Engineer: Which surface does this nanobody cover? The target is a ribosomal protein L18e/L15P domain-containing protein from Lotus japonicus.

Target sequence: MTLMKRYVLRLFTSLKYITANVVDRNNGRIVATSSTVEHAMKESLECGRSCNAKAAAIVGEVLARRLKVEGLNEGEGRGIHVNVKKEVEKKGFKNQTKIWAVVNALKNNGVKLVLDDEDDTNSSWPNS

Starting binder: EVQLQESGGGLVQAGGSLRLSCAASGSTSSINSMGWYRQAPGKQREVVAVITRGGFILYVDSVKGRFTISRDNAKNTVYLQMNSLKPEDTAVYYCNVLSRSRGYSEEWGKGTLVTVSS

Folding the sequences together gives this model.
């Protein structure tokens, strides 16, 4: 079975953190991650009352660098897919500013990011 | 493969309006989503608006309430109505299309310049 959406971006946030994961849907493993909770990143960020678009952009830039190290910044030609409809419905992403900061950072740093509104469950073909 | 042609850019005074168009041609049955990005001099390219295949629409916060993206699937054309323009909106605006040929591929237009004078 060949997945059209093999590599997917999933975002998580609260008032105090932003995490971006790229998951290989073939095996469920996180192949790259970036988060404001990392020790080195926490020292350079000021997420006082809430993490903002600046913190989200840095998360995206770091994730892009890590994807390039893994040779996965283009998802092996498939791109890295994100269901933007589901992401904006998550708690903490209502105003979309953090999502767009991550998206812009990834696209500007050589990541082939595919923005869609399709469910990232195990679909082998694009016709549903 | 898909070819993109943007139009509608130009010089306008602050508070004015412009309507951008992006017509797609070629293998247009493979088009999944379309959108607009912009790049101001000395800055990185940023998203402005996206419309997905299912019609889900997203805007960057700085243009909400002022810009409207729409799509005519019969013409394979995406539009960006830009109202209440500000000097900060000055940029080259790029049409972007996601295609499903052998996997997914992303196509960019050549860009159309929008200049907003104060």
């Amino acid at each position: 079975m060949t997945l059209m959406k093999r590599y997917v971006l999933r975002l998580f946030t609260s008032l105090k953190y932003i995490t971006a994961n790229v998951v290989d849907r073939n095996n469920g493993r996180i192949v790259a991650t970036s988060s404001t909770v990392e020790h080195a990143m926490k020292e350079s960020l000021e997420c006082g009352r809430s993490c903002n678009a600046k913190a989200a952009a840095i998360v995206g830039e770091v994730l892009a660098r890590r994807l390039k190290v893994e040779g996965l910044n283009e998802g092996e030609g498939r791109g890295i897919h994100v269901n933007v409809k589901k992401e904006v419905e998550k708690k903490g992403f209502k105003n979309q500013t953090k999502i767009w900061a991550v998206v812009n950072a990834l696209k500007n740093n050589g990541v082939k990011l595919v923005l869609d509104d399709e469910d990232d469950t195990n679909s082998s073909w694009p016709n549903s | 493969e898909v070819q993109l042609q943007e139009s509608g850019g130009g010089l306008v005074q602050a508070g004015g309006s412009l309507r951008l168009s992006c017509a797609a041609s070629g293998s247009t049955s493979s088009i999944n989503s379309m959108g607009w990005y912009r790049q101001a001099p000395g800055k990185q390219r940023e998203v402005v608006a996206v419309i997905t295949r299912g019609g889900f629409i997203l805007y960057v916060d700085s243009v909400k309430g002022r810009f409207t993206i729409s799509r005519d699937n019969a013409k394979n054309t995406v539009y960006l109505q830009m109202n209440s323009l500000k000097p900060e909106d000055t940029a080259v605006y790029y049409c972007n299309v996601l295609s499903r040929s052998r996997g997914y591929s992303e196509e960019w237009g050549k860009g159309t310049l929008v200049t907003v004078s104060s």

Analyst: It covers helices bearing target Val84, Trp100 and Lys107, a strand bearing Val114 and Leu115, and the acidic stretch after it. Numbering is sequential along each chain, not an antibody scheme. All structures and binding changes here are computed, not measured. Each mutant is built on, and compared with, the best design so far.

Engineer: Does mutating asparagine 32 to arginine, in CDR1, raise, lower or preserve binding?

Analyst: It lowers predicted binding sharply. Binder Asn32 has no steady target contact, and the arginine mutant cannot be placed reliably, so the contacts offer no explanation.

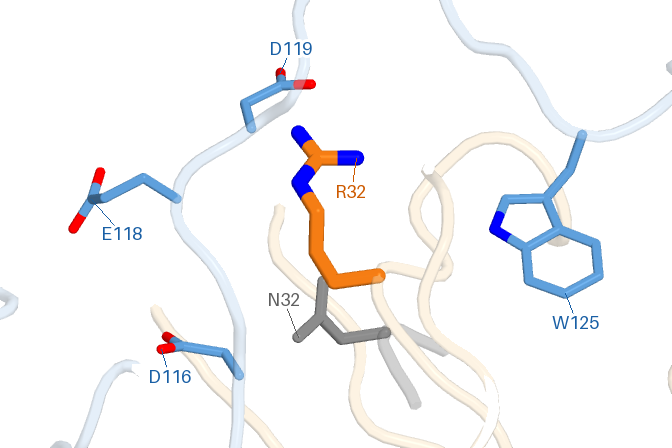
Asparagine 32 to arginine near target Asp116 and Glu118, with the old side chain gray, the new one orange and target residues blue. Here and below, any dashes link polar atoms that lie close in one sampled model; a bond that most other predictions lack is treated as absent in the text.

Engineer: How would you rate leucine 98 to threonine, in CDR3?

Analyst: Beneficial, the prediction says. Binder Leu98 rests on target Val114, whereas the smaller threonine makes no steady contact. Binder Tyr104 trades target His81 for Gly79, and lies against Lys112 instead of hydrogen bonding to it. None of that clearly explains the gain, but Thr98 is carried forward.

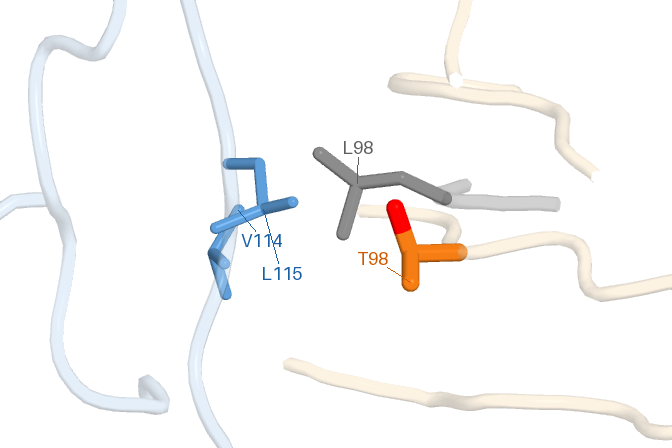
Leucine 98 to threonine, with target Val114 and Leu115.

Engineer: With Thr98 in place, is asparagine 32 to arginine a neutral change?

Analyst: Yes, about neutral in the model. The asparagine only grazes the target strand. Arginine touches target Val114 and forms a salt bridge with Asp116, but sits near the positive Lys5, which may cancel the benefit. Asn32 stays, though the same mutation can evidently fare differently in another background.

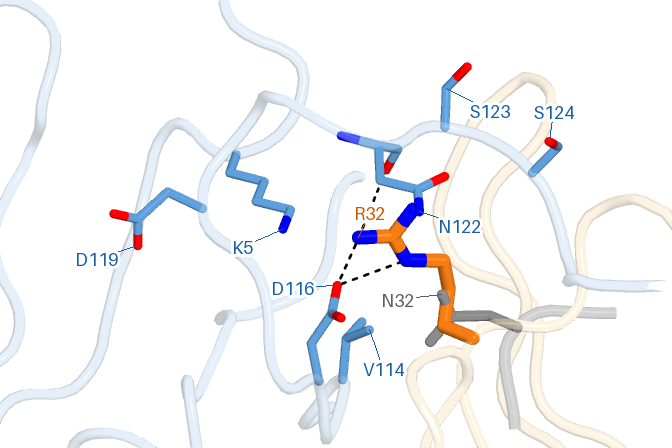
Asparagine 32 to arginine, with target Lys5, Val114 and Asp116.

Engineer: Suppose we mutate threonine 52 to arginine, in CDR2. Would this become a poorer binder?

Analyst: Yes, a far poorer one is predicted. Binder Thr52 lies against target Asp116 and Asp117, hydrogen bonding to the latter. Arginine might seem suited to those acids, yet the binder adopts a different pose, with Arg52 against target Glu70.

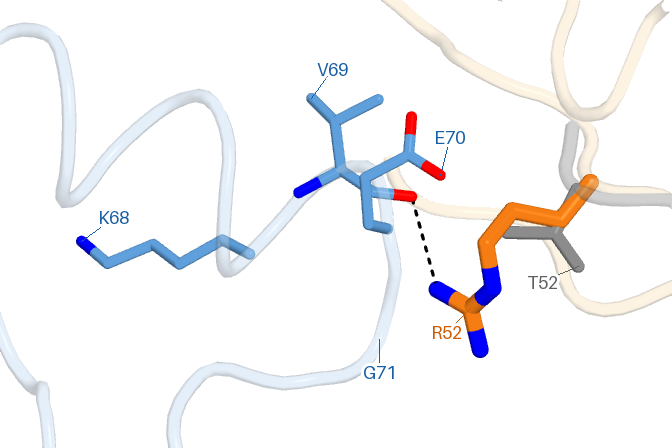
Threonine 52 to arginine near target Glu70, with the old binder laid onto the new pose.

Engineer: What does threonine 52 to tyrosine do to binding?

Analyst: It lowers it greatly in the prediction. No dependable pose emerges. Tyrosine keeps a hydroxyl, but on a long ring that probably cannot fit where threonine meets target Asp117.

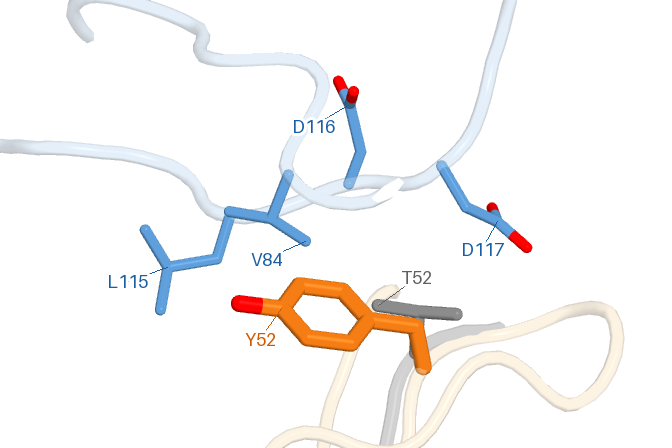
Threonine 52 to tyrosine, laid onto the earlier pose beside target Asp116 and Asp117.

Engineer: And your rating of threonine 52 to isoleucine?

Analyst: Harmful, most likely, though the computed loss is milder. Isoleucine touches target Leu115 and Asp116 but cannot hydrogen bond to Asp117, and binder Phe56 loses target Val88 and Asp117. Together, these substitutions suggest that both small size and a hydroxyl matter, so Thr52 stays.

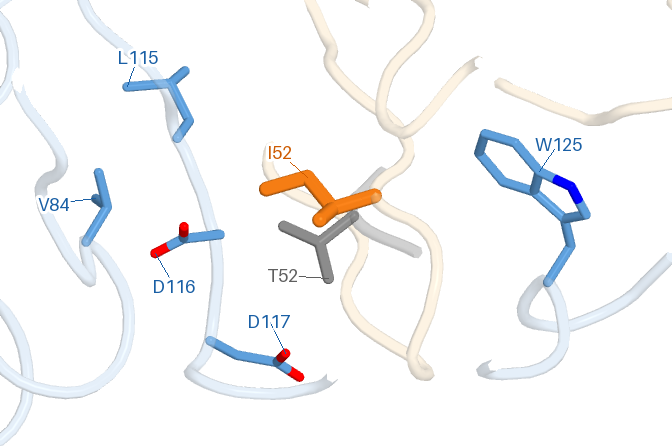
Threonine 52 to isoleucine, with target Leu115, Asp116 and Asp117.

Engineer: Is leucine 58 to tyrosine, also in CDR2, neutral for binding?

Analyst: No, it's predicted to be strongly beneficial. Binder Leu58 contacts target Val84 and Trp100, while tyrosine lies against Gln96 and Trp100. Its broad ring plausibly suits the flat tryptophan. The pose also shifts: binder Asn32 gains a hydrogen bond to target Asp116 and binder Thr98 reaches target Val114, although binder Gln44 leaves target Asn108. Tyr58 joins Thr98 in the best design so far.

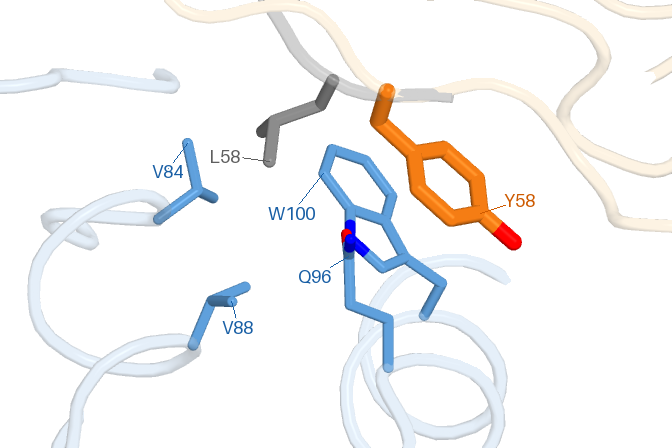
Leucine 58 to tyrosine, with target Val84, Gln96 and Trp100.

Engineer: Would arginine 102 to tryptophan, in CDR3, make a poorer binder?

Analyst: Yes, much poorer, according to the model. Binder Arg102 sits near the like-charged target Arg78. Tryptophan removes that charge, but the complex no longer has a trustworthy pose. Perhaps a bulky ring is unsuited to this polar loop.

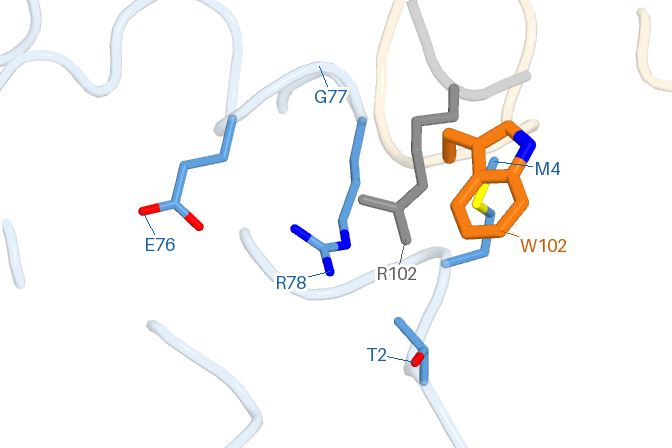
Arginine 102 to tryptophan, laid onto the earlier pose near target Glu76, Gly77 and Arg78.

Engineer: Does reverting threonine 98 to leucine now raise, lower or preserve binding?

Analyst: Predicted binding falls steeply. In the current pose, binder Thr98 nestles against target Leu113 and Val114 and hydrogen bonds to the Leu115 backbone. Leucine's larger side chain cannot make that bond, and the model finds no convincing placement.

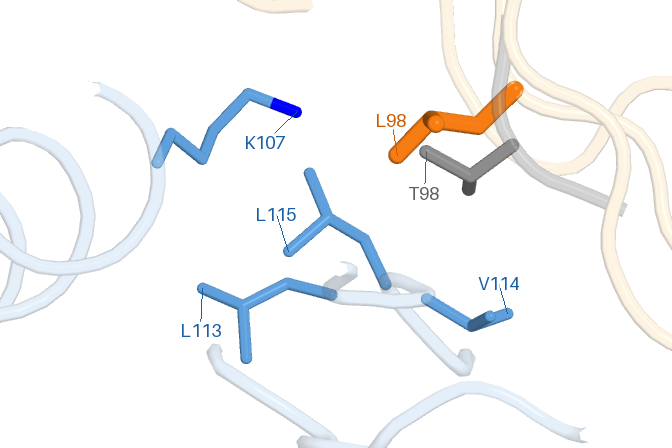
Threonine 98 to leucine, with target Leu113, Val114 and Leu115.

Engineer: How does threonine 98 to tyrosine rate?

Analyst: Very harmful, by prediction. Tyrosine contacts the same target strand and hydrogen bonds to Lys107 and the Leu113 backbone. However, the bond to Leu115 goes, the pose shifts, and binder Asn32 leaves target Val114. I infer that a small residue lets the binder sit better against this strand, whatever contacts a larger one offers.

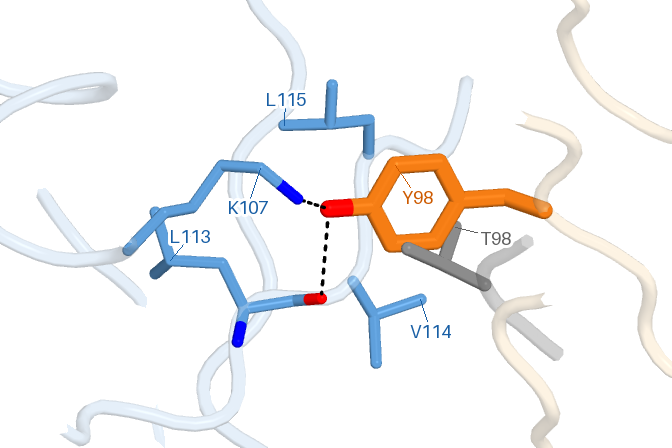
Threonine 98 to tyrosine, with target Lys107, Leu113, Val114 and Leu115.

Engineer: Is serine 105 to threonine, in CDR3, a neutral change?

Analyst: Yes, essentially neutral as computed. The serine only brushes the target, while threonine, with its extra methyl, rests on target Arg78 and Val114. Binder Glu106 gains a salt bridge to target Lys112, but binder Asn32 loses its bond to target Asp116. These may offset each other, and Ser105 stays.

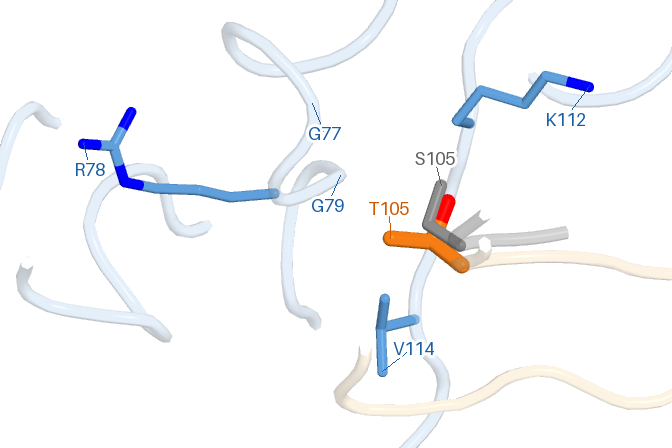
Serine 105 to threonine, with target Arg78, Lys112 and Val114.

Engineer: Suppose we change tyrosine 58 to aspartate. Would binding suffer?

Analyst: Yes, severely, the model predicts. The ring that covers target Gln96 and Trp100 is gone, and the pose becomes uncertain. A short, charged side chain probably makes a poor partner for tryptophan compared with leucine or tyrosine.

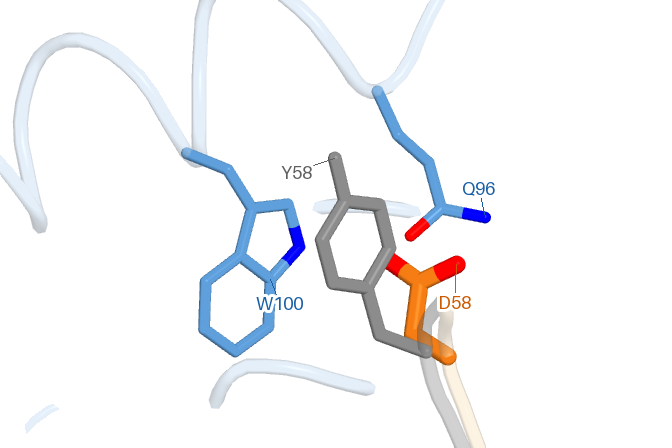
Tyrosine 58 to aspartate, laid onto the earlier pose beside target Gln96 and Trp100.

Engineer: Which way does serine 33 to glutamine, in CDR1, move binding?

Analyst: Far downward, in the prediction. Binder Ser33 sits against target Leu115, which the longer glutamine hardly reaches in a shifted pose. Binder Asn32 and Thr98 both lose target Val114, and the bond to Asp116 goes too. There is probably little room beside this strand.

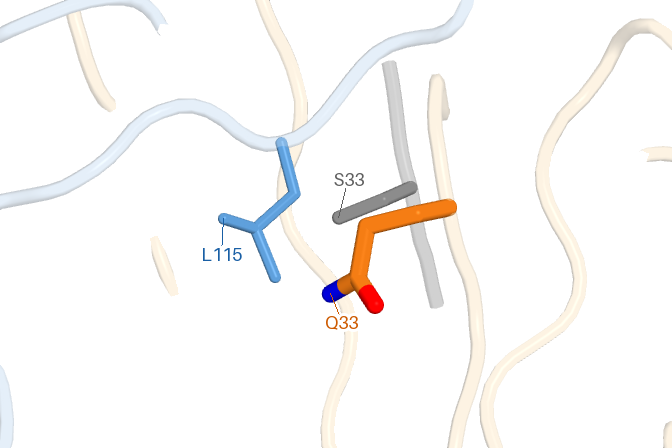
Serine 33 to glutamine, with target Leu115.

Engineer: How would you rate arginine 102 to glutamate?

Analyst: Neutral, most likely. Glutamate replaces the like-charge pairing with a salt bridge to target Arg78, yet predicted binding hardly moves. Water may screen the charges here, which would explain why either sign serves while tryptophan does not. Arg102 stays.

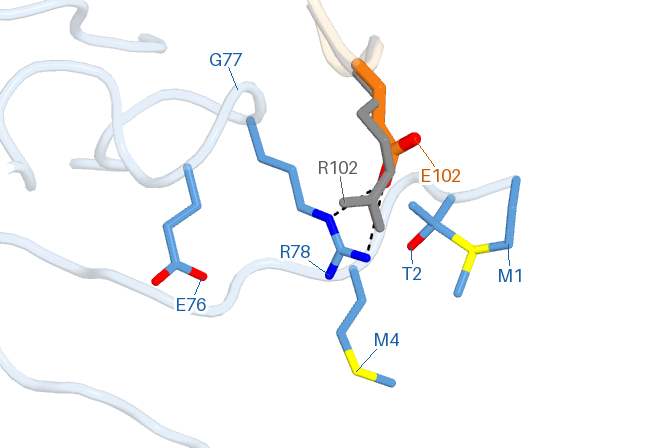
Arginine 102 to glutamate, with target Glu76 and Arg78.

Engineer: Is phenylalanine 56 to leucine, in CDR2, neutral?

Analyst: No, it's predicted to be detrimental. Binder Phe56 spans target Val84, Lys85 and Val88. Leucine retains Val84 and Lys85 but misses Val88, and binder Asn32 loses its bond to target Asp116. Leucine seems too small to cover this hydrophobic patch.

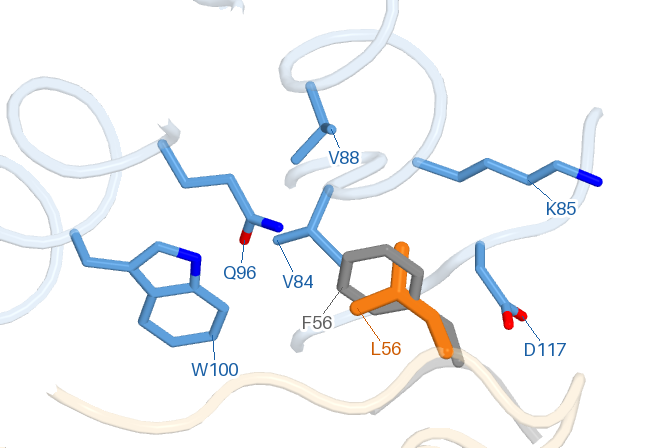
Phenylalanine 56 to leucine, with target Val84, Lys85 and Val88.

Engineer: Would phenylalanine 56 to asparagine give a poorer binder?

Analyst: Yes, far poorer in the model. Asparagine hydrogen bonds to target Asp117 but abandons the patch altogether. The pose shifts, and binder Asn32 loses target Val114 and Asp116. A polar bond apparently cannot replace that hydrophobic cover.

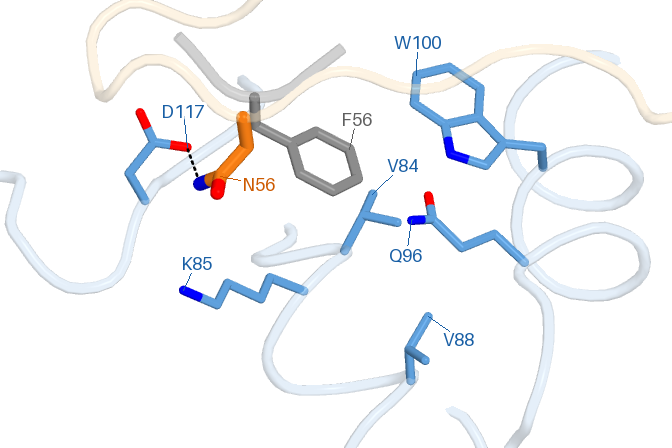
Phenylalanine 56 to asparagine, with target Val84, Val88 and Asp117.

Engineer: Which design is best overall?

Analyst: The one combining leucine 98 to threonine with leucine 58 to tyrosine. It is predicted to bind far better than the start, with a confidently modelled interface.

Final binder: EVQLQESGGGLVQAGGSLRLSCAASGSTSSINSMGWYRQAPGKQREVVAVITRGGFIYYVDSVKGRFTISRDNAKNTVYLQMNSLKPEDTAVYYCNVTSRSRGYSEEWGKGTLVTVSS

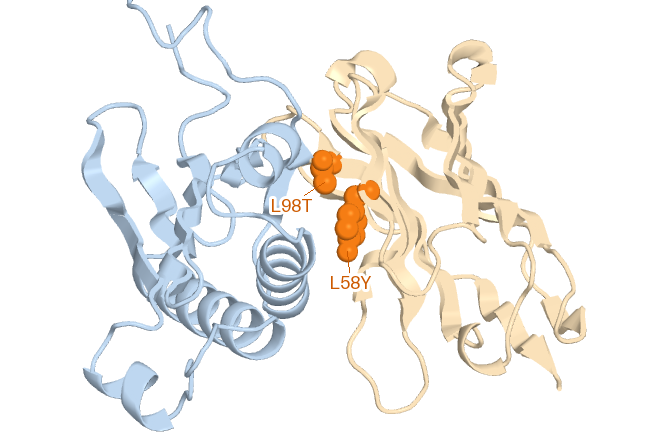
The whole final complex, with the target pale blue, the binder pale orange and side chains that differ from the start as orange spheres.

Engineer: So what does this target want from a binder?

Analyst: The predictions favor aromatic rings against its helices: binder Phe56 over target Val84, Lys85 and Val88, and binder Tyr58 over target Gln96 and Trp100. Along the strand and acidic stretch, they favor small hydroxyl side chains: binder Ser33 against target Leu115, binder Thr98 bonding to that residue's backbone, and binder Thr52 bonding to target Asp117. Binder Tyr37, Val47, Val50 and Glu106 add contacts around target Trp100 and Lys107, though their importance is untested.

The predictions argue against larger side chains at binder positions 33, 52 and 98, smaller or short polar ones at 56 and 58, and tryptophan at 102. New salt bridges from positions 32 and 102 bring no clear computed gain, so fit appears to matter more here than added charge pairing.